# Side-chain swaps in a minibinder against a putative acetyltransferase

The target was a putative acetyltransferase from Tropicimonas.

Target sequence: MSAAQIRRGDPREPGATALLRASQEIMHASSPPEARNYLPIDKLVAPEIHFFVAEVGEDAQGCVALAERDGYGEVKSMFVRADMRGSGLAAELLAHVEQEARQLGFPLMLLETGTELKAALRFYERSGYAYRGAFGDYTPTPWSLYMEKAL

Starting binder: MTELEKKLKKELEELKKKYPELVKEIEELMKELAERVKANPNGKLADISDPIMRKQDEIVKKHTGDNIDARYYLITRLTPIIVVFGQKVRKELK

A model of the two together, with the target as the first chain:
């Protein structure tokens, strides 16, 4: 169990913005432009987006968003600082948004991730997610994988 | 044939050397994908391909059991092969 506390937040908070920029830098270093499926901050403030920040004291350590979709929840913007990897924080963040999705009445949680993100794929599979094809407005690409979990 | 298509065809042949029975099943799945694309040439490719990608997962699990590293290795290499193949079939209908 990490020492972090998870709360609803705004992606424009300085700590959250720093986390989102760090995540984008990693994607830009590891993925071609057409494989970068992150939501920019101005989309993360939309009313269907529920954004959460994990903090130790005042230090933001990770974030995740739940996007309300038509009949399912979608995990977006999951990011944990490198020095917090292996602490269980990603699992705590994921459990938090899964609980939020259950409270909203969604029967299913979906996500997209990159084929190059080995740690993320193993994490979601261990968390009970199974592979599937593209969903919603996603078009299949060779660089994306899609997963789902019944809630 | 694009450079990506050439690279992925070569990768499938290399996978066939290491996993011949799995690749045989994947090649049959690719034939099924081609049939589905041809039967619904204006359909949303995501809807057409979703059952195919679920079957890919079943096939890989069958051949790897609880070997998670082998599952990751195969899923991340087979997915681009299947996706690009389906896109090629759709393009060639034009």
């Amino acid at each position: 169990m990490s020492a972090a506390q998870i709360r609803r937040g705004d992606p424009r908070e300085p700590g959250a913005t720093a986390l989102l920029r760090a995540s984008q830098e990693i994607m830009h270093a590891s993925s071609p432009p057409e494989a970068r499926n992150y939501l920019p901050i101005d989309k993360l403030v939309a009313p269907e987006i529920h954004f959460f920040v994990a903090e130790v004291g005042e230090d933001a350590q990770g974030c995740v968003a739940l996007a309300e979709r038509d009949g399912y929840g979608e995990v977006k913007s999951m990011f944990v600082r490198a020095d917090m990897r292996g602490s269980g924080l990603a699992a705590e963040l994921l459990a938090h948004v899964e609980q939020e999705a259950r409270q909203l009445g969604f029967p299913l949680m979906l996500l997209e991730t990159g084929t190059e993100l080995k740690a993320a794929l193993r994490f979601y599979e261990r968390s009970g997610y199974a592979y599937r094809g593209a969903f919603g407005d996603y078009t299949p690409t060779p660089w994306s994988l899609y997963m789902e979990k019944a809630l | 044939m694009t450079e990506l298509e050439k690279k992925l065809k070569k990768e499938l042949e290399e996978l066939k050397k290491k996993y011949p029975e799995l690749v045989k099943e994947i090649e049959e799945l690719m034939k099924e994908l081609a049939e589905r694309v041809k039967a619904n040439p204006n359909g949303k490719l995501a809807d057409i391909s979703d059952p195919i990608m679920r079957k890919q997962d079943e096939i890989v699990k069958k051949h790897t059991g609880d070997n998670i590293d082998a599952r990751y290795y195969l899923i991340t290499r087979l997915t681009p092969i299947i996706v690009v193949f389906g896109q090629k079939v759709r393009k060639e209908l034009k």

Every structure and every change in binding described here was predicted by computer, and none was measured.

## L45W + D57L

With L45W + D57L, both in binder helix 3, the design ranked far worse than the start. Trp45 lay against target Pro140, which leucine had only grazed, but binder Ala46 lost that proline. Leu57 also gave up most of aspartate's contact with target Tyr131, so extra hydrophobicity did not bring better packing overall.

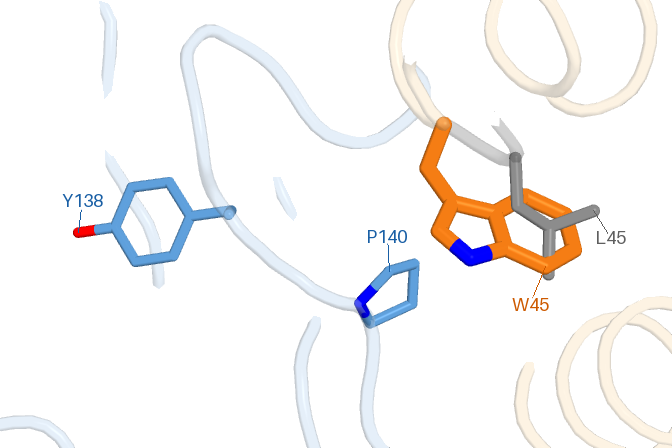
L45W near target Tyr138 and Pro140, with the old side chain gray, the new one orange and target residues blue. These views use one predicted model apiece and draw its polar contacts as dashes; the text follows the consensus of the predictions, so the two can differ.

## A46L + R71Y

The modelled interface deteriorated sharply with A46L + R71Y, and the binder could not be placed reliably. Ala46 in helix 3 had nestled against target Ala134 and Pro140, while Arg71 in helix 4 had formed a salt bridge with target Glu125. Crowding by leucine, loss of the charge pair, or both may have been responsible.

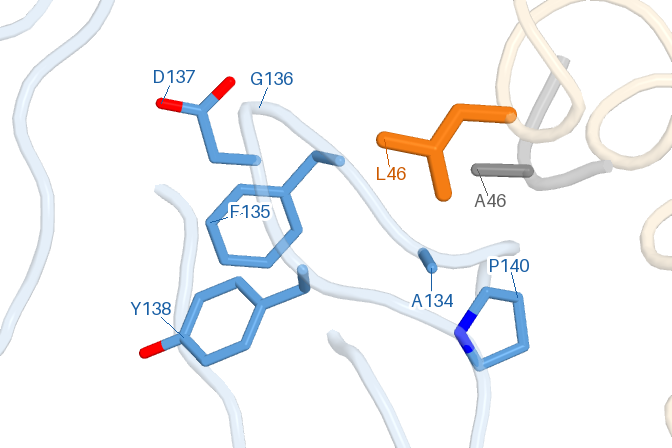
A46L beside target Ala134, Phe135 and Pro140.

## D50E + R71K

D50E + R71K ranked far worse, despite preserving both charges. In helix 3, Glu50 still paired with target Arg132 but lost aspartate's packing and backbone hydrogen bond at target Gly133, suggesting that length mattered. Lys71 kept the salt bridge to target Glu125 and also reached Tyr131.

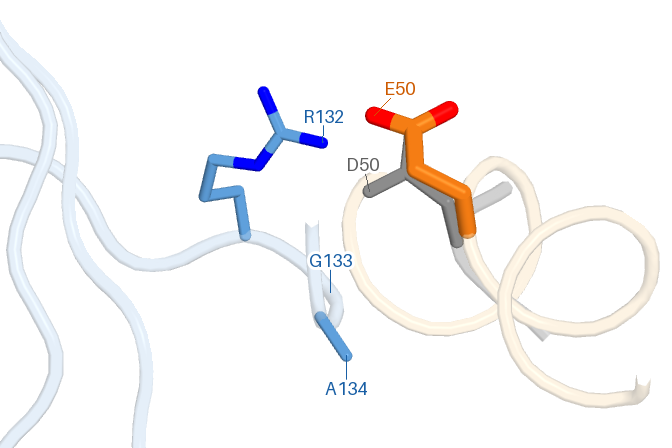
D50E with target Arg132, Gly133 and Ala134.

## D69S + P80S

Two helix 4 swaps, D69S + P80S, made the design rank worse. Ser80 kept proline's contact with target Pro142 and added a hydrogen bond to its backbone. That apparently did not offset losing the salt bridge from Asp69 to target Arg122 and the packing of binder Ile75 against target Leu145.

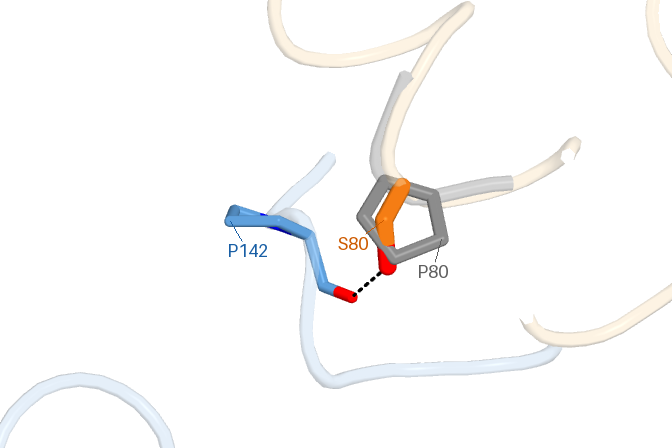
P80S next to target Pro142.

## D50R + R71K

For D50R + R71K, the modelled interface deteriorated greatly, leaving no trustworthy binding arrangement. Asp50 had paired with target Arg132, so reversing its charge plausibly turned attraction into repulsion. The effect of Lys71 could not be separated.

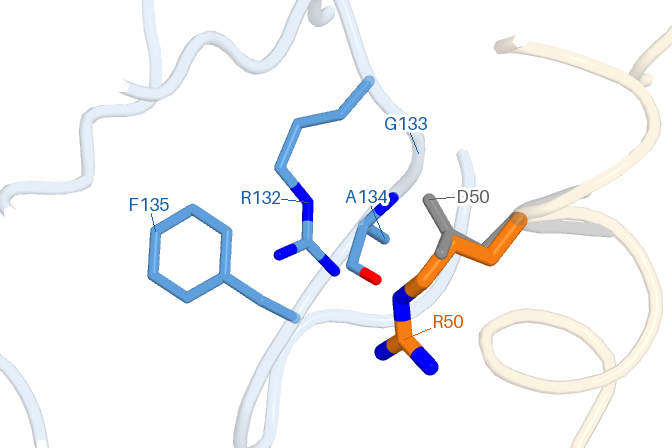
D50R, laid onto the earlier design's pose, near target Arg132 and Gly133.

## D50Y + D57Y

The variant D50Y + D57Y ranked worse. Tyr50 rested against target Arg132 but lacked the salt bridge and the hydrogen bond to target Gly133. Tyr57 kept target Tyr131, added Ala130 and hydrogen-bonded to Glu125, so a useful swap may have been masked by its partner.

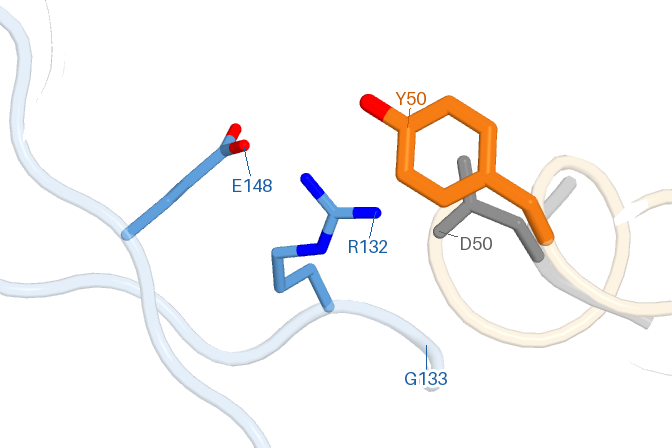
D50Y among target Arg132, Gly133 and Glu148.

## D69Q + R71K

Combining D69Q + R71K gave a design that ranked far worse. Neutral Gln69 lost the salt bridge to target Arg122 and found no lasting replacement, whereas Lys71 still paired with target Glu125. The missing bridge was the more visible explanation, though lysine may also have carried a cost.

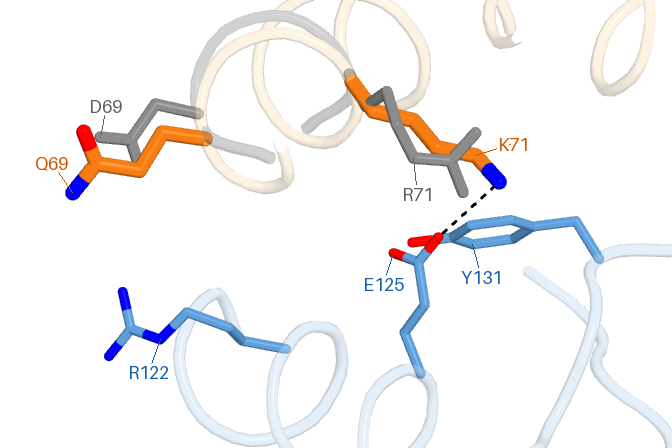
D69Q + R71K with target Arg122, Glu125 and Tyr131.

## R71N + Y72W

The modelled interface improved with R71N + Y72W, and this helix 4 variant became the current lead. Asn71 traded the salt bridge to target Glu125 for a hydrogen bond, and Trp72 lay against target Lys118 and Leu121, as tyrosine had. Binder Ile68 gained contact with target Glu125 and Arg126. A shorter side chain beside a broader ring may have seated the helix better, but neither swap was tested alone.

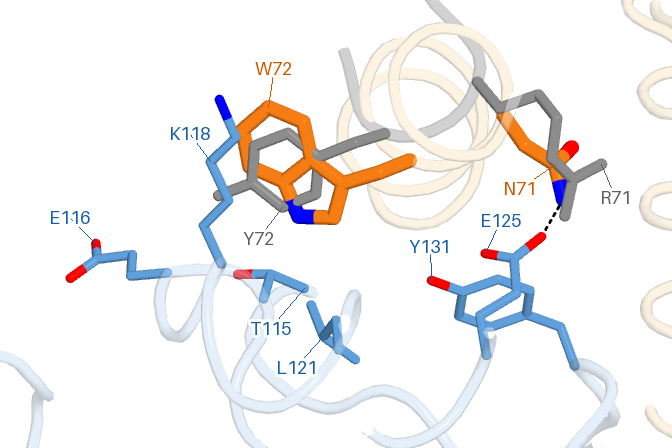
R71N + Y72W near target Lys118, Leu121 and Glu125.

## K44N + D50E

Against the current lead, K44N + D50E ranked far worse. Lys44, in a binder loop, had hydrogen-bonded to the backbone of target Gly136, and the shorter asparagine made no stable contact. Glu50 again kept its salt bridge but lost the hydrogen bond to target Gly133. Both swaps thus removed links to the target's backbone.

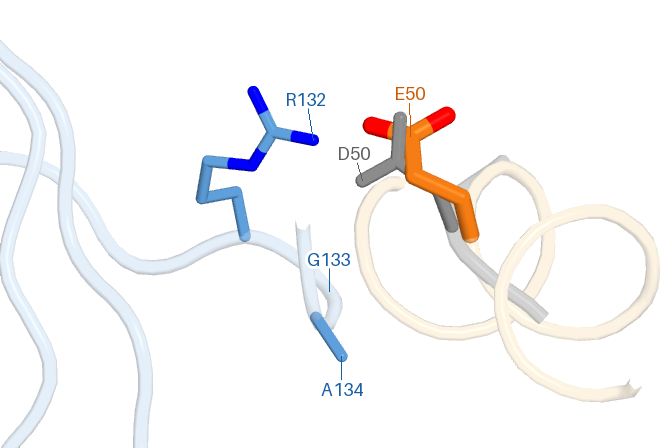
D50E beside target Arg132, Gly133 and Ala134.

## L45T + A46L

L45T + A46L caused a large deterioration in the modelled interface. Thr45 gained packing with target Pro140, while Leu46 left that proline for target Phe135, and binder Lys44 lost its hydrogen bond to target Gly136. Extra bulk at position 46 probably disturbed the fit against this target loop.

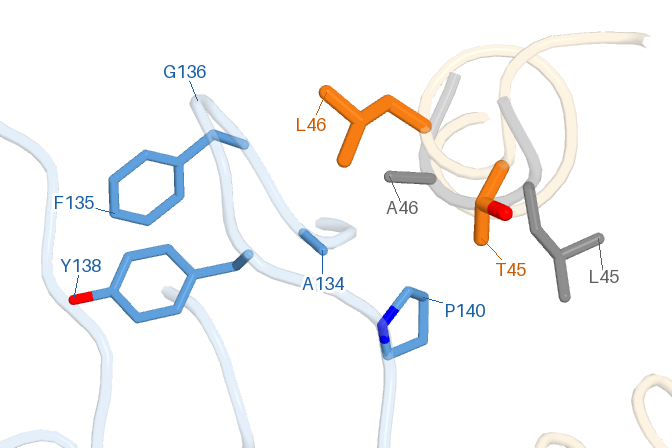
L45T + A46L with target Ala134, Phe135, Gly136 and Pro140.

## D57K + D69A

With D57K + D69A the design ranked far worse, and no dependable complex emerged. Alanine could not sustain Asp69's salt bridge to target Arg122, and lysine reversed a charge beside target Tyr131. Removing both acids may have suited this arginine-rich surface poorly.

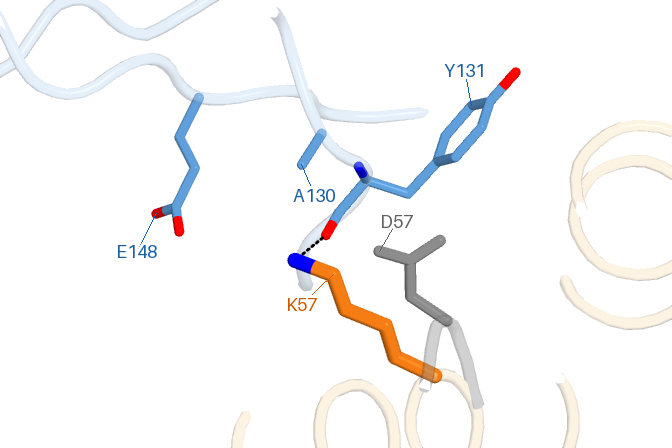
D57K near target Ala130, Tyr131 and Glu148.

## A46P + Q87N

The modelled interface deteriorated markedly under A46P + Q87N. Pro46 kept target Ala134 but lost Pro140, and binder Lys44 again let go of target Gly136. In helix 4, Asn87 lacked glutamine's hydrogen bond to the backbone of target Pro140, presumably because it was shorter.

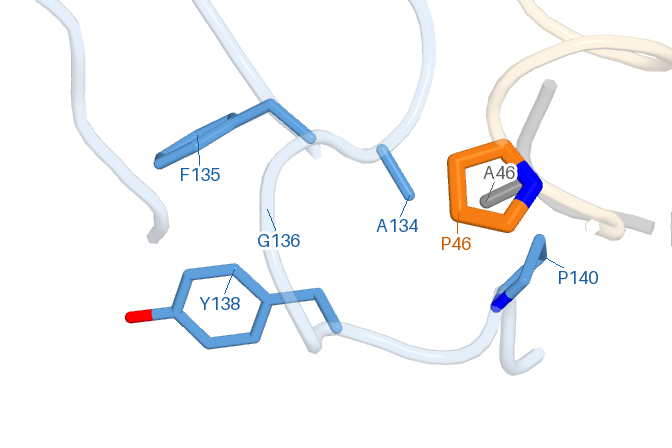
A46P beside target Ala134, Gly136 and Pro140.

## S49V + V84T

S49V + V84T ranked about level with the current lead and was not kept. Val49 in helix 3 pressed against target Pro140, which serine had only brushed, while Thr84 in helix 4 lost most of valine's contact with target Pro142. The effects may have cancelled, or both may have been small.

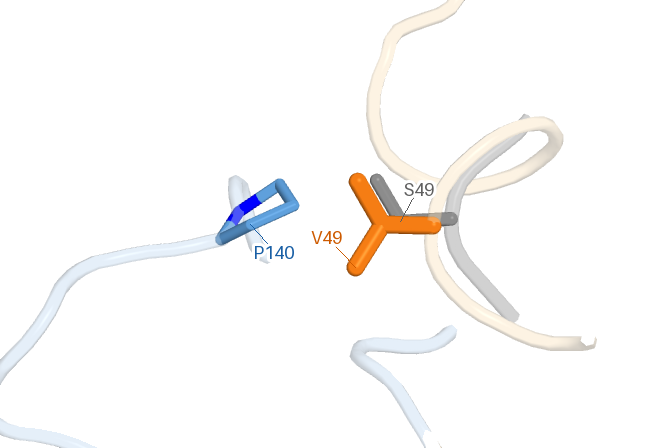
S49V next to target Pro140.

## E58A + Q87L

The modelled interface was essentially unchanged by E58A + Q87L, so the current lead stayed. Position 58 in helix 3 had no persistent target contact before or after. Leu87 lost the backbone hydrogen bond to target Pro140, suggesting that this bond was dispensable and that Pro46 had been the likelier problem in A46P + Q87N.

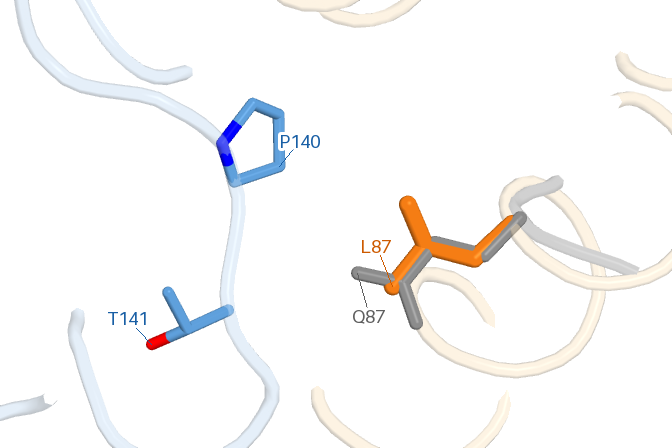
Q87L with target Pro140 and Thr141.

## I68N + D69Y

The neighbouring helix 4 swaps I68N + D69Y ranked far worse, with the binder's placement left uncertain. Ile68 had lain against target Arg122, Glu125 and Arg126, and Asp69 had paired with that same Arg122. The variant probably sacrificed nonpolar packing and charge attraction together.

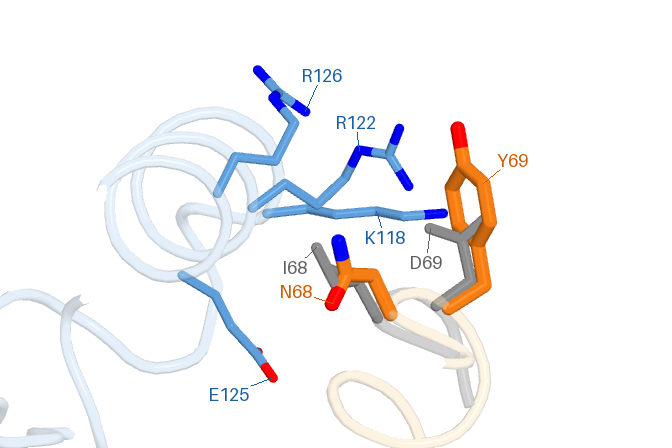
I68N + D69Y, laid onto the earlier design's pose, near target Arg122, Glu125 and Arg126.

## D57F + T76S

D57F + T76S ranked better, and both swaps were carried into the current lead. Where aspartate had touched only target Tyr131, Phe57 spread across target Glu125, Ala130 and Tyr131, a patch that apparently suited a flat ring. In helix 4, Ser76 settled against target Thr115, which threonine had only skimmed in the previous lead, and binder Trp72 gained a hydrogen bond to that residue's backbone. The smaller serine may have allowed a closer approach, but the credit could not be divided.

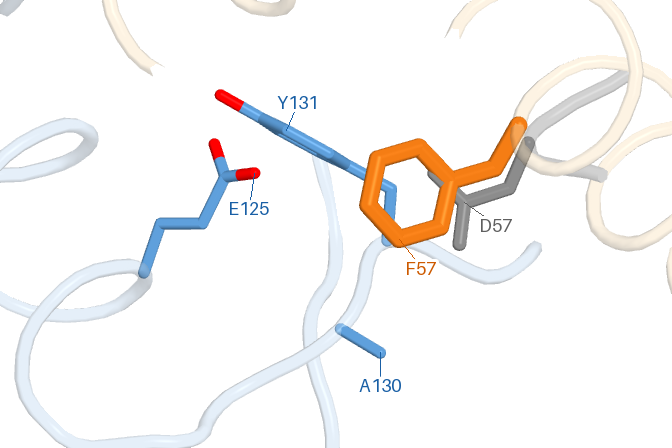
D57F with target Glu125, Ala130 and Tyr131.

## L4V + K44E

After L4V + K44E, the modelled interface deteriorated severely. Val4 in helix 1 lost only faint contacts with target Pro142 and Trp143, though it might also have loosened the binder's fold. Glu44 could not donate lysine's hydrogen bond to the backbone of target Gly136, which seemed the more direct cause.

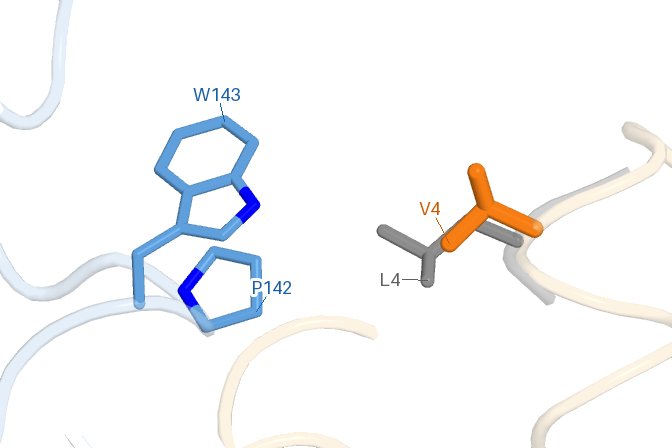
L4V near target Pro142 and Trp143.

## F57N + N71Q

The variant F57N + N71Q ranked far worse. Asn57 stayed against target Tyr131 and hydrogen-bonded to its backbone, but lost the ring's reach to target Glu125 and Ala130. Gln71, although longer than asparagine, lost the hydrogen bond to target Glu125. The new polar contact apparently could not replace what both positions had supplied.

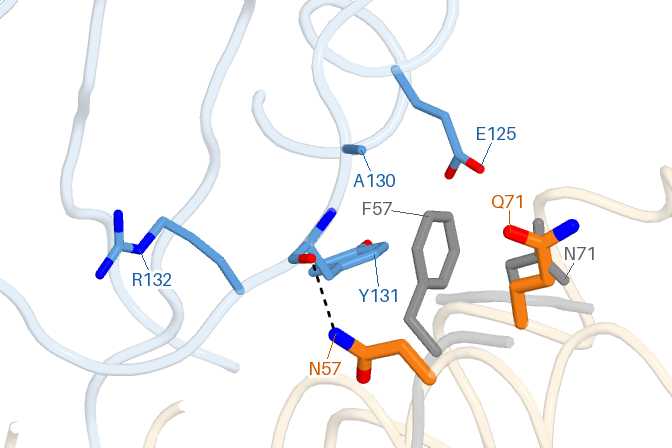
F57N + N71Q among target Glu125, Ala130, Tyr131 and Arg132.

## The resulting design

The best design carried D57F + R71N + Y72W + S76 in place of Thr76 (T76S). It ranked far better than the start, and its interface was predicted with confidence.

Final binder: MTELEKKLKKELEELKKKYPELVKEIEELMKELAERVKANPNGKLADISDPIMRKQFEIVKKHTGDNIDANWYLISRLTPIIVVFGQKVRKELK

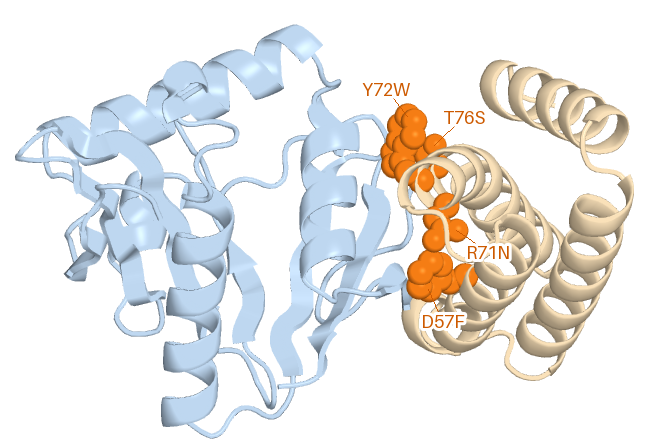
The whole final complex, with the target pale blue, the binder pale orange and side chains that differ from the start as orange spheres.

## What this target wants from a binder

The predictions favored an interface carried by binder helices 3 and 4, with acids facing the target's arginines: Asp50 for target Arg132 and Asp69 for target Arg122. Of the residues tried at position 50, only aspartate also hydrogen-bonded to target Gly133. Along the adjoining target loop, the preferred binder residues were a long hydrogen-bond donor, Lys44, and a small side chain, Ala46.

The predicted gains came from pairing an aromatic ring with a shortened polar side chain: Trp72 with Asn71, and Phe57 with Ser76. The rings covered target Lys118 and Leu121 and the patch around target Tyr131, respectively. Binder Ile68, Ile75, Pro80 and Val83 supplied further nonpolar packing, while positions 49, 58, 84 and 87 tolerated some change.

The predictions argued against replacing Asp50, Asp69 or Lys44, placing leucine or proline at position 46, or exchanging Phe57 and Asn71 for asparagine and glutamine. Because swaps always came in pairs, each single-position preference remained an inference.